The starting design is a 70-residue minibinder against the serum response factor homolog from the Meloidogyne incognita group.

Target sequence: GAGSSNCILLPNGKKTKGRVKIKMEYIGNKLRRYTTFSKRKTGIMKKANELSTLTGTQVLLLVASETGHVYAFATSKLKPMILSEPGKQLIQNCLNATEVFPLFPF

Starting binder sequence: MEEKIKLSISVIKDENGKKLFLPSFIVEVGNNAILSLPRPFESIEELEEYLKKNPETQKEFYEYAKKFLE

The predicted pose of the binder on its target:
Amino acid sequence: GAGSSNCILLPNGKKTKGRVKIKMEYIGNKLRRYTTFSKRKTGIMKKANELSTLTGTQVLLLVASETGHVYAFATSKLKPMILSEPGKQLIQNCLNATEVFPLFPF
Amino acid sequence: MEEKIKLSISVIKDENGKKLFLPSFIVEVGNNAILSLPRPFESIEELEEYLKKNPETQKEFYEYAKKFLE
Repeated sequence: GAGSSNCILLPNGKKTKGRVKIKMEYIGNKLRRYTTFSKRKTGIMKKANELSTLTGTQVLLLVASETGHVYAFATSKLKPMILSEPGKQLIQNCLNATEVFPLFPF
Repeated sequence: MEEKIKLSISVIKDENGKKLFLPSFIVEVGNNAILSLPRPFESIEELEEYLKKNPETQKEFYEYAKKFLE
């Protein structure tokens, strides 16, 4: 900004913007974390749409919240991955799995 | 193209084969889709109660989806 009177990100996470630098670490405050998640999710979804629109590429973006709520964006050829019952089944299976296996599961 | 929110309910199964009901809020923008999957529910009645207790969910998703139309 033009000066040092820029806004500070408050614990509730919805306040003003300015010179606030967000450290790249897990956010401990629950409300601030959820607000940050919402804003960042919207931003990357918008970028995914821009990328596919500007370059004609196929994009799948899948974001699962801390509570398991899934937000997704898919271009035409990739829509079945999130709209079909087998695709949704796979997503739910992955989210309910206890831990991911190593790169070579067999 | 006109964009509309669609609520779709899919039937999926848990690891024991029990049927679960998975709601999806969907907006199609051109050939692309934006989707929200809150969570699976064990019955239609449970899903209906969730929607009644969370009336803002559909409106919030619609307002979120509209940002892609700018």

All structures and all shifts in binding described here come from computation, with no measurement to confirm them.

The binder's third strand pairs with a target strand, with backbone hydrogen bonds joining binder A33, L35 and L37 to target A74, A72 and V70, respectively. Its first two strands lie against the helical stretch of the target from K79 to Q92. On the binder's second helix, Y64 and F68 rest on another target helix at T42, M45 and K46.

Every change is to a binder residue, and each candidate is built on and compared with the current lead, initially the starting design.

## Candidate 1: S36I

S36, on the pairing strand, hydrogen bonds to target H69. With isoleucine there, predicted affinity is lower. I36 packs on target Y71 but has no hydroxyl to offer H69, which suggests that the polar contact is worth more than the added packing.

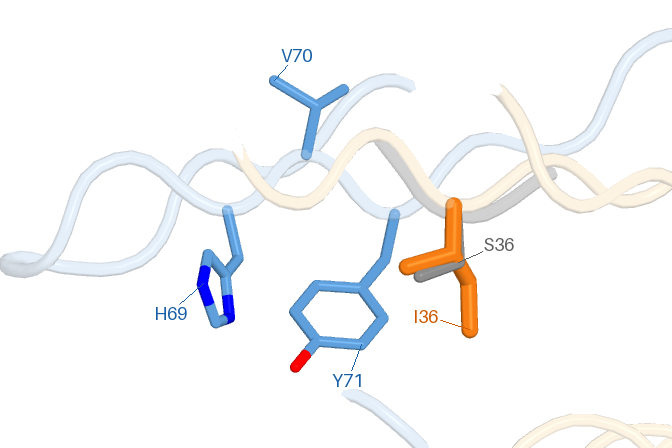
S36I beside target H69, V70 and Y71, with the old side chain gray, the new one orange and target residues blue. In every panel, a dashed line is a polar contact in that particular model; the text goes by what most predictions agree on, which may be fewer bonds.

## Candidate 2: K13Y

K13, on the first strand, bonds to target Q89 through its backbone. Predicted affinity is higher with tyrosine, and this becomes the current lead. Y13 makes the same bond and nothing new, so the contacts leave the gain unexplained. Tyrosine's preference for strands may help.

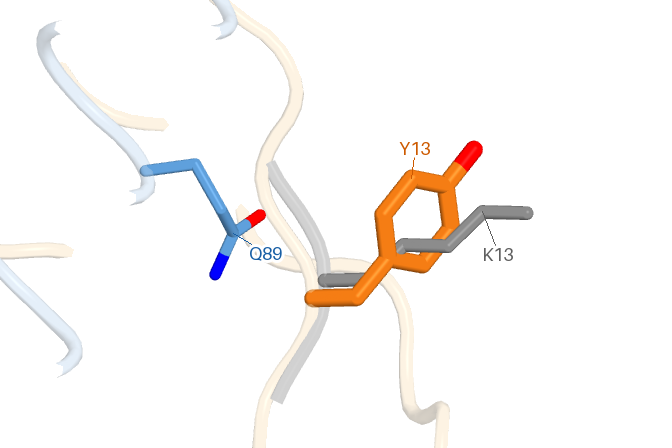
K13Y with target Q89.

## Candidate 3: I12Y and L37Y

I12 lies on target K88, Q89 and Q92, while L37 pairs with V70 and packs on V70 and K88. The double change gives much lower predicted affinity. Y12 gains hydrogen bonds to target Q92 and N96, and Y37 to H69 and Q92, but both leave K88. Aliphatic packing along that lysine may matter more than extra polar bonds, though neither change is isolated.

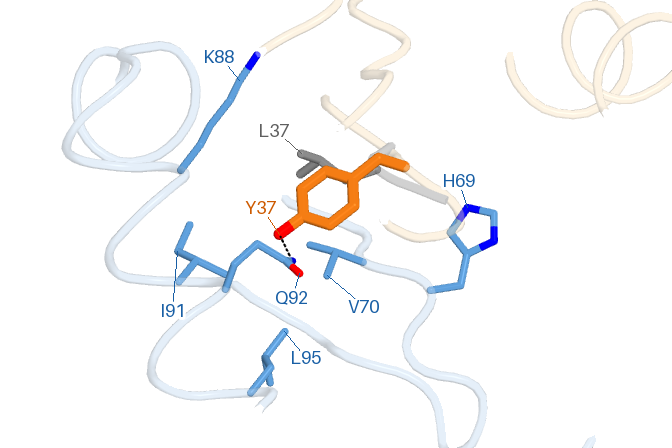
L37Y among target H69, V70, K88, I91, Q92 and L95.

## Candidate 4: I34L

I34, on the pairing strand, only grazes target A72 and F73. Predicted affinity is about the same with leucine, and the lead stands. L34 just brushes A72, so this side chain probably contributes little to the interface.

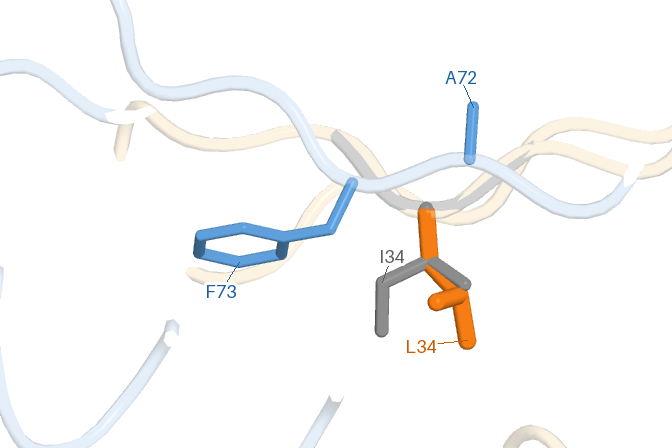
I34L near target A72 and F73.

## Candidate 5: A33P and P38R

A33 pairs with target A74 and touches K79, and P38, in the loop after the strand, rests on H69. Predicted affinity is far lower. The new residues keep those contacts, but the S36 bond to target H69, the E28 salt bridge to K79 and the P40 contact with Q92 disappear. Moving proline out of a loop and into a strand could distort either segment.

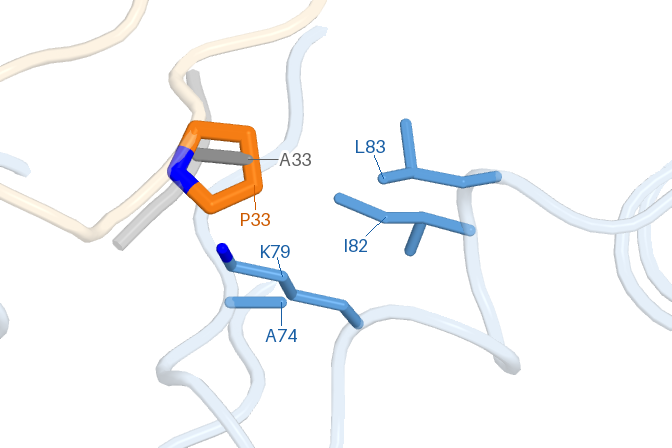
A33P with target A74, K79, I82 and L83.

## Candidate 6: N32Q

N32 sits against target F73 and T75 at the start of the pairing strand. Lengthening it to glutamine lowers predicted affinity. Q32 reaches target N49, S52 and T53 with hydrogen bonds but leaves T75, and binder N31 loses its backbone bond to K79. The longer reach may pull this end of the strand out of position.

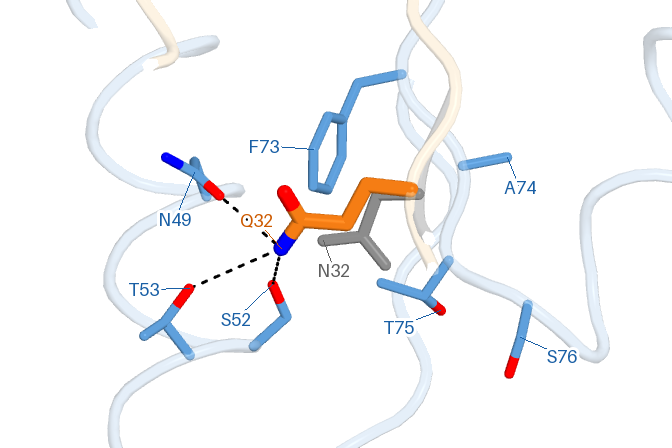
N32Q with target N49, S52, T53 and F73 through S76.

## Candidate 7: S24W and F68L

S24, on the second strand, hydrogen bonds to target K88, and F68 covers M45, K46 and N49. Together the changes leave predicted affinity much lower. W24 packs on target V70 and K88 without the hydrogen bond, binder L37 loses K88, and L68 keeps M45 and K46. Crowding by tryptophan is a plausible cause, but the leucine may contribute.

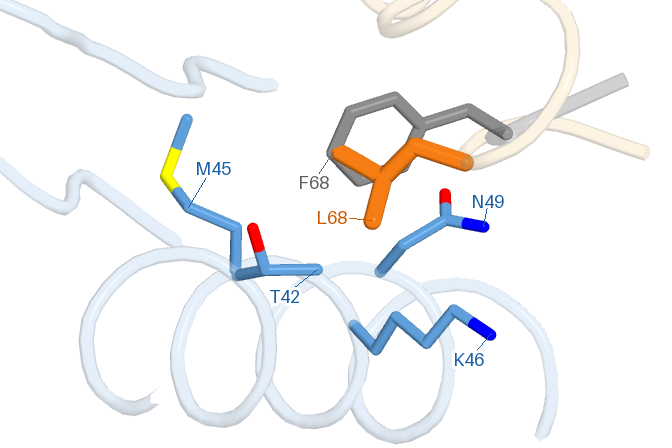
F68L facing target T42, M45, K46 and N49.

## Candidate 8: A33L and L37K

A33 and L37 sit at opposite ends of the pairing strand, bonded to target A74 and V70. Predicted affinity is far lower, and the complex cannot be modelled reliably enough to read contacts. A lysine would plausibly be unwelcome between hydrophobic V70 and positive K88 on the target, but that is inference from chemistry alone.

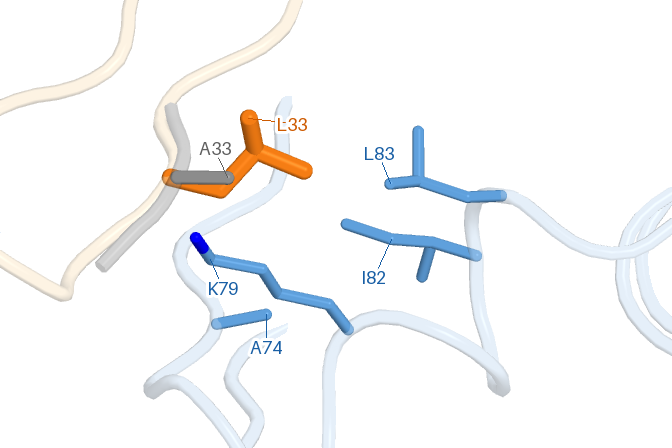
A33L with target A74, K79, I82 and L83.

## Candidate 9: L35V

L35 pairs with target A72 and packs on A72 and I82. Valine leaves predicted affinity essentially unchanged and is not carried forward. V35 keeps the backbone bond and packs on target I82 and L83, while binder Y64 loses T42. Either aliphatic residue seems to suit this hydrophobic patch.

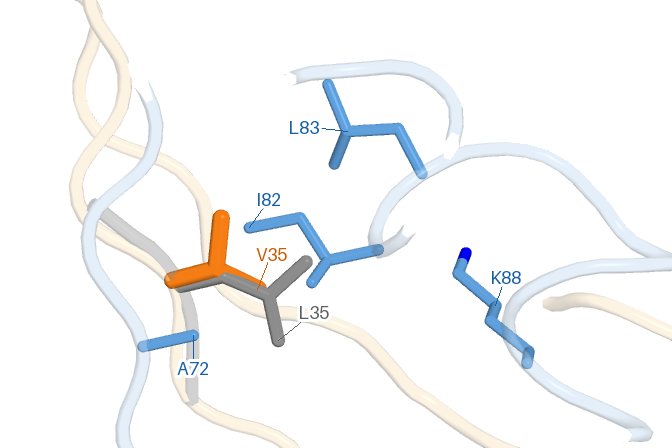
L35V with target A72, I82, L83 and K88.

## Candidate 10: P38K

P38 leans on target H69. With lysine in its place, predicted affinity is much lower. K38 both packs on and hydrogen bonds to H69, but binder S36 loses its own bond there, as it did in candidate 5. Proline's rigidity probably helps position the end of the strand.

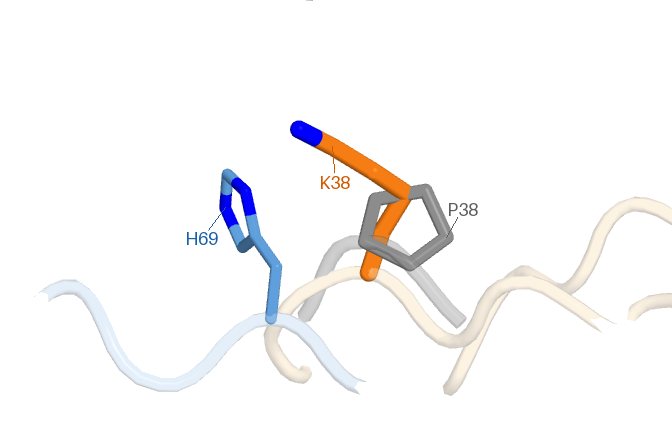
P38K next to target H69.

## Candidate 11: N31D and F68V

Loop residue N31 makes backbone bonds to target S76 and K79, and F68 spans M45, K46 and N49. This pair has higher predicted affinity and becomes the current lead. D31 keeps its backbone bonds and packs on S76, V68 touches only M45, and binder E28 loses its salt bridge to K79. Aspartate may suit the nearby positive K79, but the credit cannot be divided.

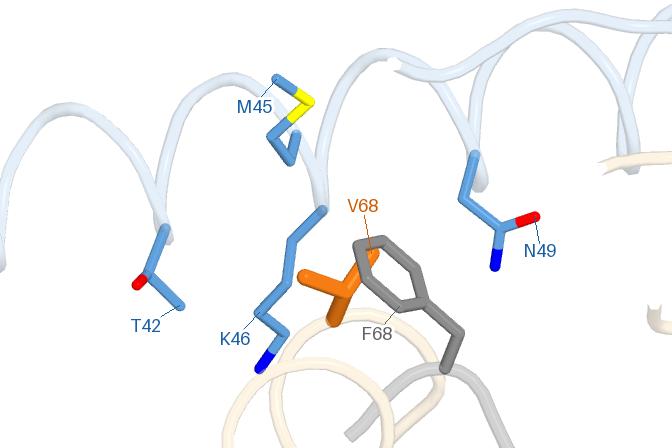
F68V facing target T42, M45, K46 and N49.

## Candidate 12: L22W and A33L

L22, on the second strand, packs on target K88 and Q92, and A33 touches K79. Enlarging both gives lower predicted affinity. W22 adds target V70 and I91, and L33 adds L83 while staying paired with A74. The contacts don't account for the loss, although the added bulk could strain the fit.

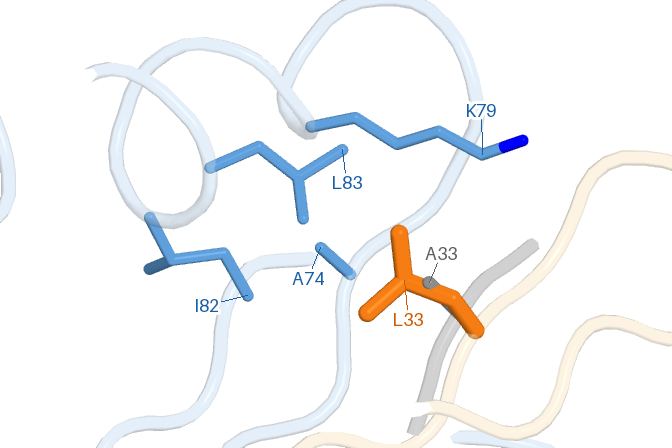
A33L beside target A74, K79, I82 and L83.

## Candidate 13: P38H and K67H

P38 rests on target H69, while K67, on the second helix, barely reaches T42 and K46. Predicted affinity comes out lower. H38 stays on H69 and binder H67 settles onto T42 and K46, but I12 loses target K88 and L35 loses L83. Giving up the rigid proline is again a likely cost.

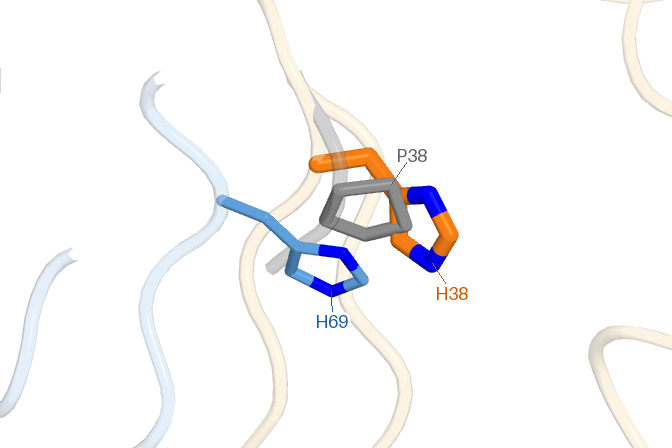
P38H next to target H69.

## Candidate 14: V11N and A33I

V11 bonds to target E85 through its backbone, and A33 pairs with A74 and touches K79. Predicted affinity hardly moves, so the lead stays. N11 keeps the bond, and I33 spreads over target A74, K79, I82 and L83 as binder L35 loses L83. Position 33 apparently has room for a branched side chain, though it may just take over its neighbor's packing.

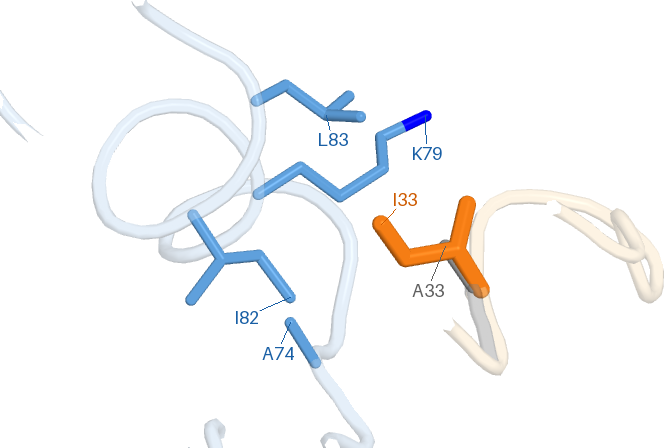
A33I with target A74, K79, I82 and L83.

## Candidate 15: S10D and I26L

S10 touches target E85 and K88 and hydrogen bonds to the latter, while I26 packs on L83. The result is similar predicted affinity, and neither change is kept. L26 stays on L83 and D10 forms a salt bridge with K88, but binder V11 loses its bond to E85. Repulsion from that glutamate may offset the new bridge.

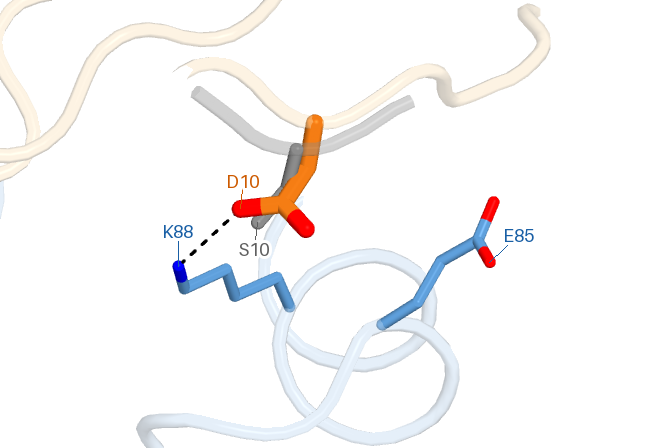
S10D with target E85 and K88.

## Candidate 16: V11K and Y64K

V11 has its backbone bond to target E85, and Y64 packs on T42 and Y71. With lysine at both, predicted affinity is lower. K11 keeps the bond, but K64 gives up the packing and only skims target S38. That loss is the likelier cause, especially with a positive charge facing a lysine-rich helix.

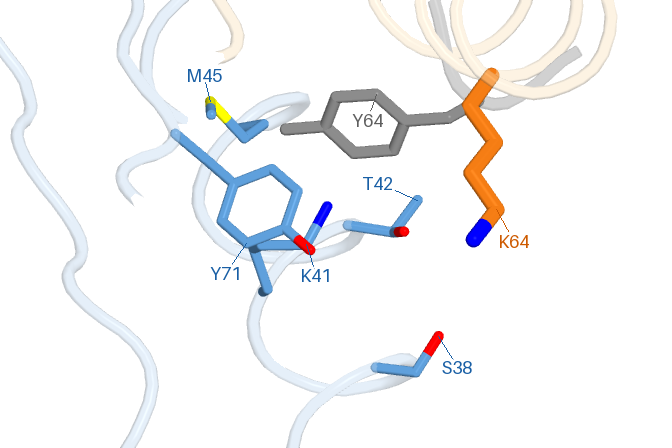
Y64K with target S38, K41, T42, M45 and Y71.

## Candidate 17: L35V and Y64L

L35 now packs on target I82 and L83, and Y64 on T42 and Y71. Predicted affinity is higher, making this the current lead. V35 keeps the same partners, L64 adds target M45, and binder K67 comes onto T42, although D31 leaves S76 and L37 leaves K88. L35V alone was neutral in an earlier lead, which points to leucine's fit against M45 without ruling out a joint effect.

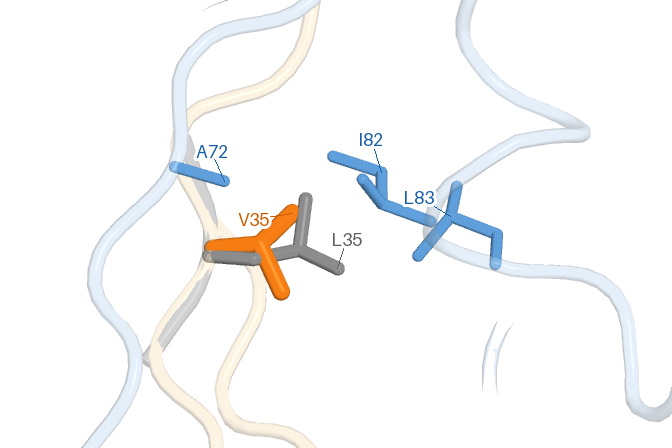
L35V with target A72, I82 and L83.

## Candidate 18: I12Q and Y13Q

I12 lies across target K88, Q89 and Q92, and the Y13 backbone bonds to Q89. Glutamine at both positions yields lower predicted affinity. Q12 retains only Q89, Q13 scarcely reaches it, and binder V11 loses its bond to target E85. The first strand seems to loosen without its hydrophobic, strand-favoring residues.

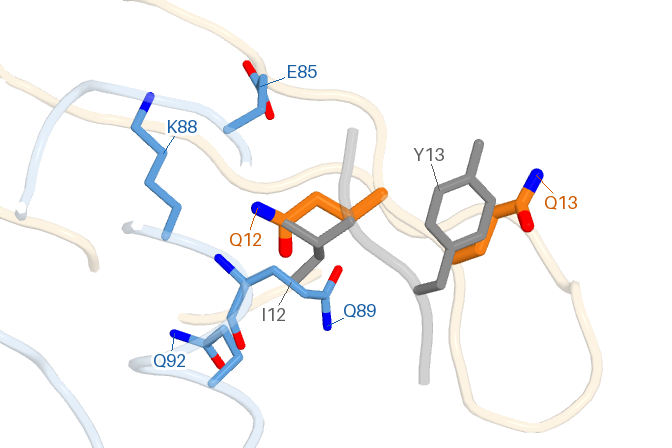
I12Q and Y13Q with target E85, K88, Q89 and Q92.

## Candidate 19: I26M and L69V

I26 packs on target L83, and binder L69 has only a glancing contact with N49. Predicted affinity stays about level, and the lead is retained. M26 and V69 reproduce those contacts, and binder L37 regains target K88. Both sites appear to tolerate conservative hydrophobic swaps.

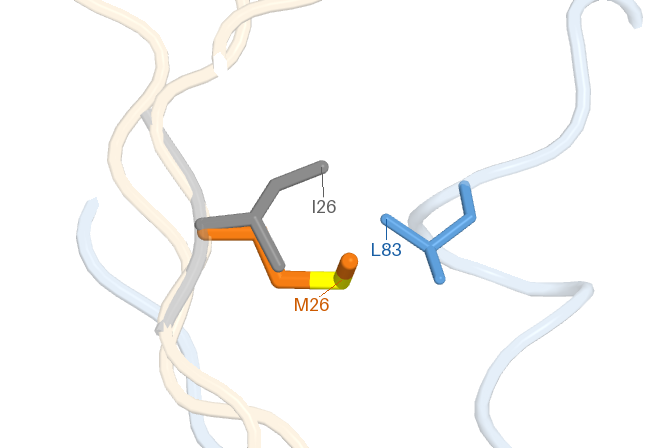
I26M against target L83.

## What the predictions favor

The best design is candidate 17, carrying K13Y, N31D, L35V, Y64L and F68V. Its predicted affinity is far higher than the starting design's, and its interface is modelled with confidence.

Final binder sequence: MEEKIKLSISVIYDENGKKLFLPSFIVEVGDNAIVSLPRPFESIEELEEYLKKNPETQKEFYELAKKVLE

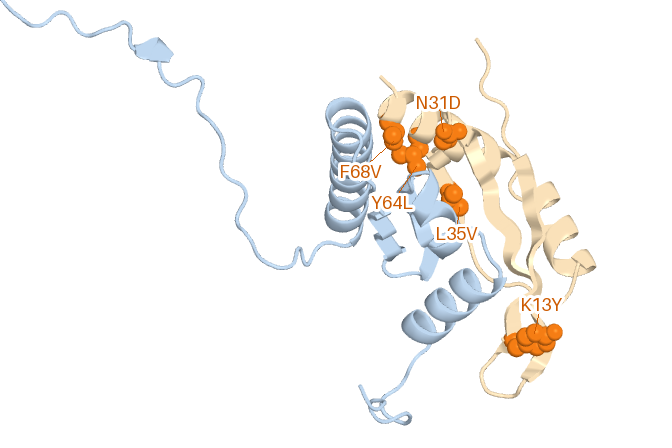
The final complex, with the target pale blue, the binder pale orange and the changed side chains as orange spheres.

The predictions favor a binder strand paired through positions 33, 35 and 37 with target A74, A72 and V70. That strand does well with asparagine at 32, alanine or possibly isoleucine at 33, valine or leucine at 35, serine at 36 for target H69, and leucine at 37, followed by proline at 38.

Against target K79 to Q92, they favor aliphatic side chains at binder 12, 22 and 26, small polar ones at 10 and 24 for K88, and tyrosine at 13. Aspartate at 31 and valine at 68 are supported only as a pair. Leucine at 64, alongside valine at 35, suits the patch formed by target T42, M45 and Y71.

The changes to avoid are replacing binder P38, losing the S36 hydroxyl and lengthening N32. Large aromatics near target K88 and lysine at binder 37 or 64 also look unfavorable, though they appear only in double changes. Extra hydrogen bonds or packing repeatedly fail to raise predicted affinity when they displace contacts already in place.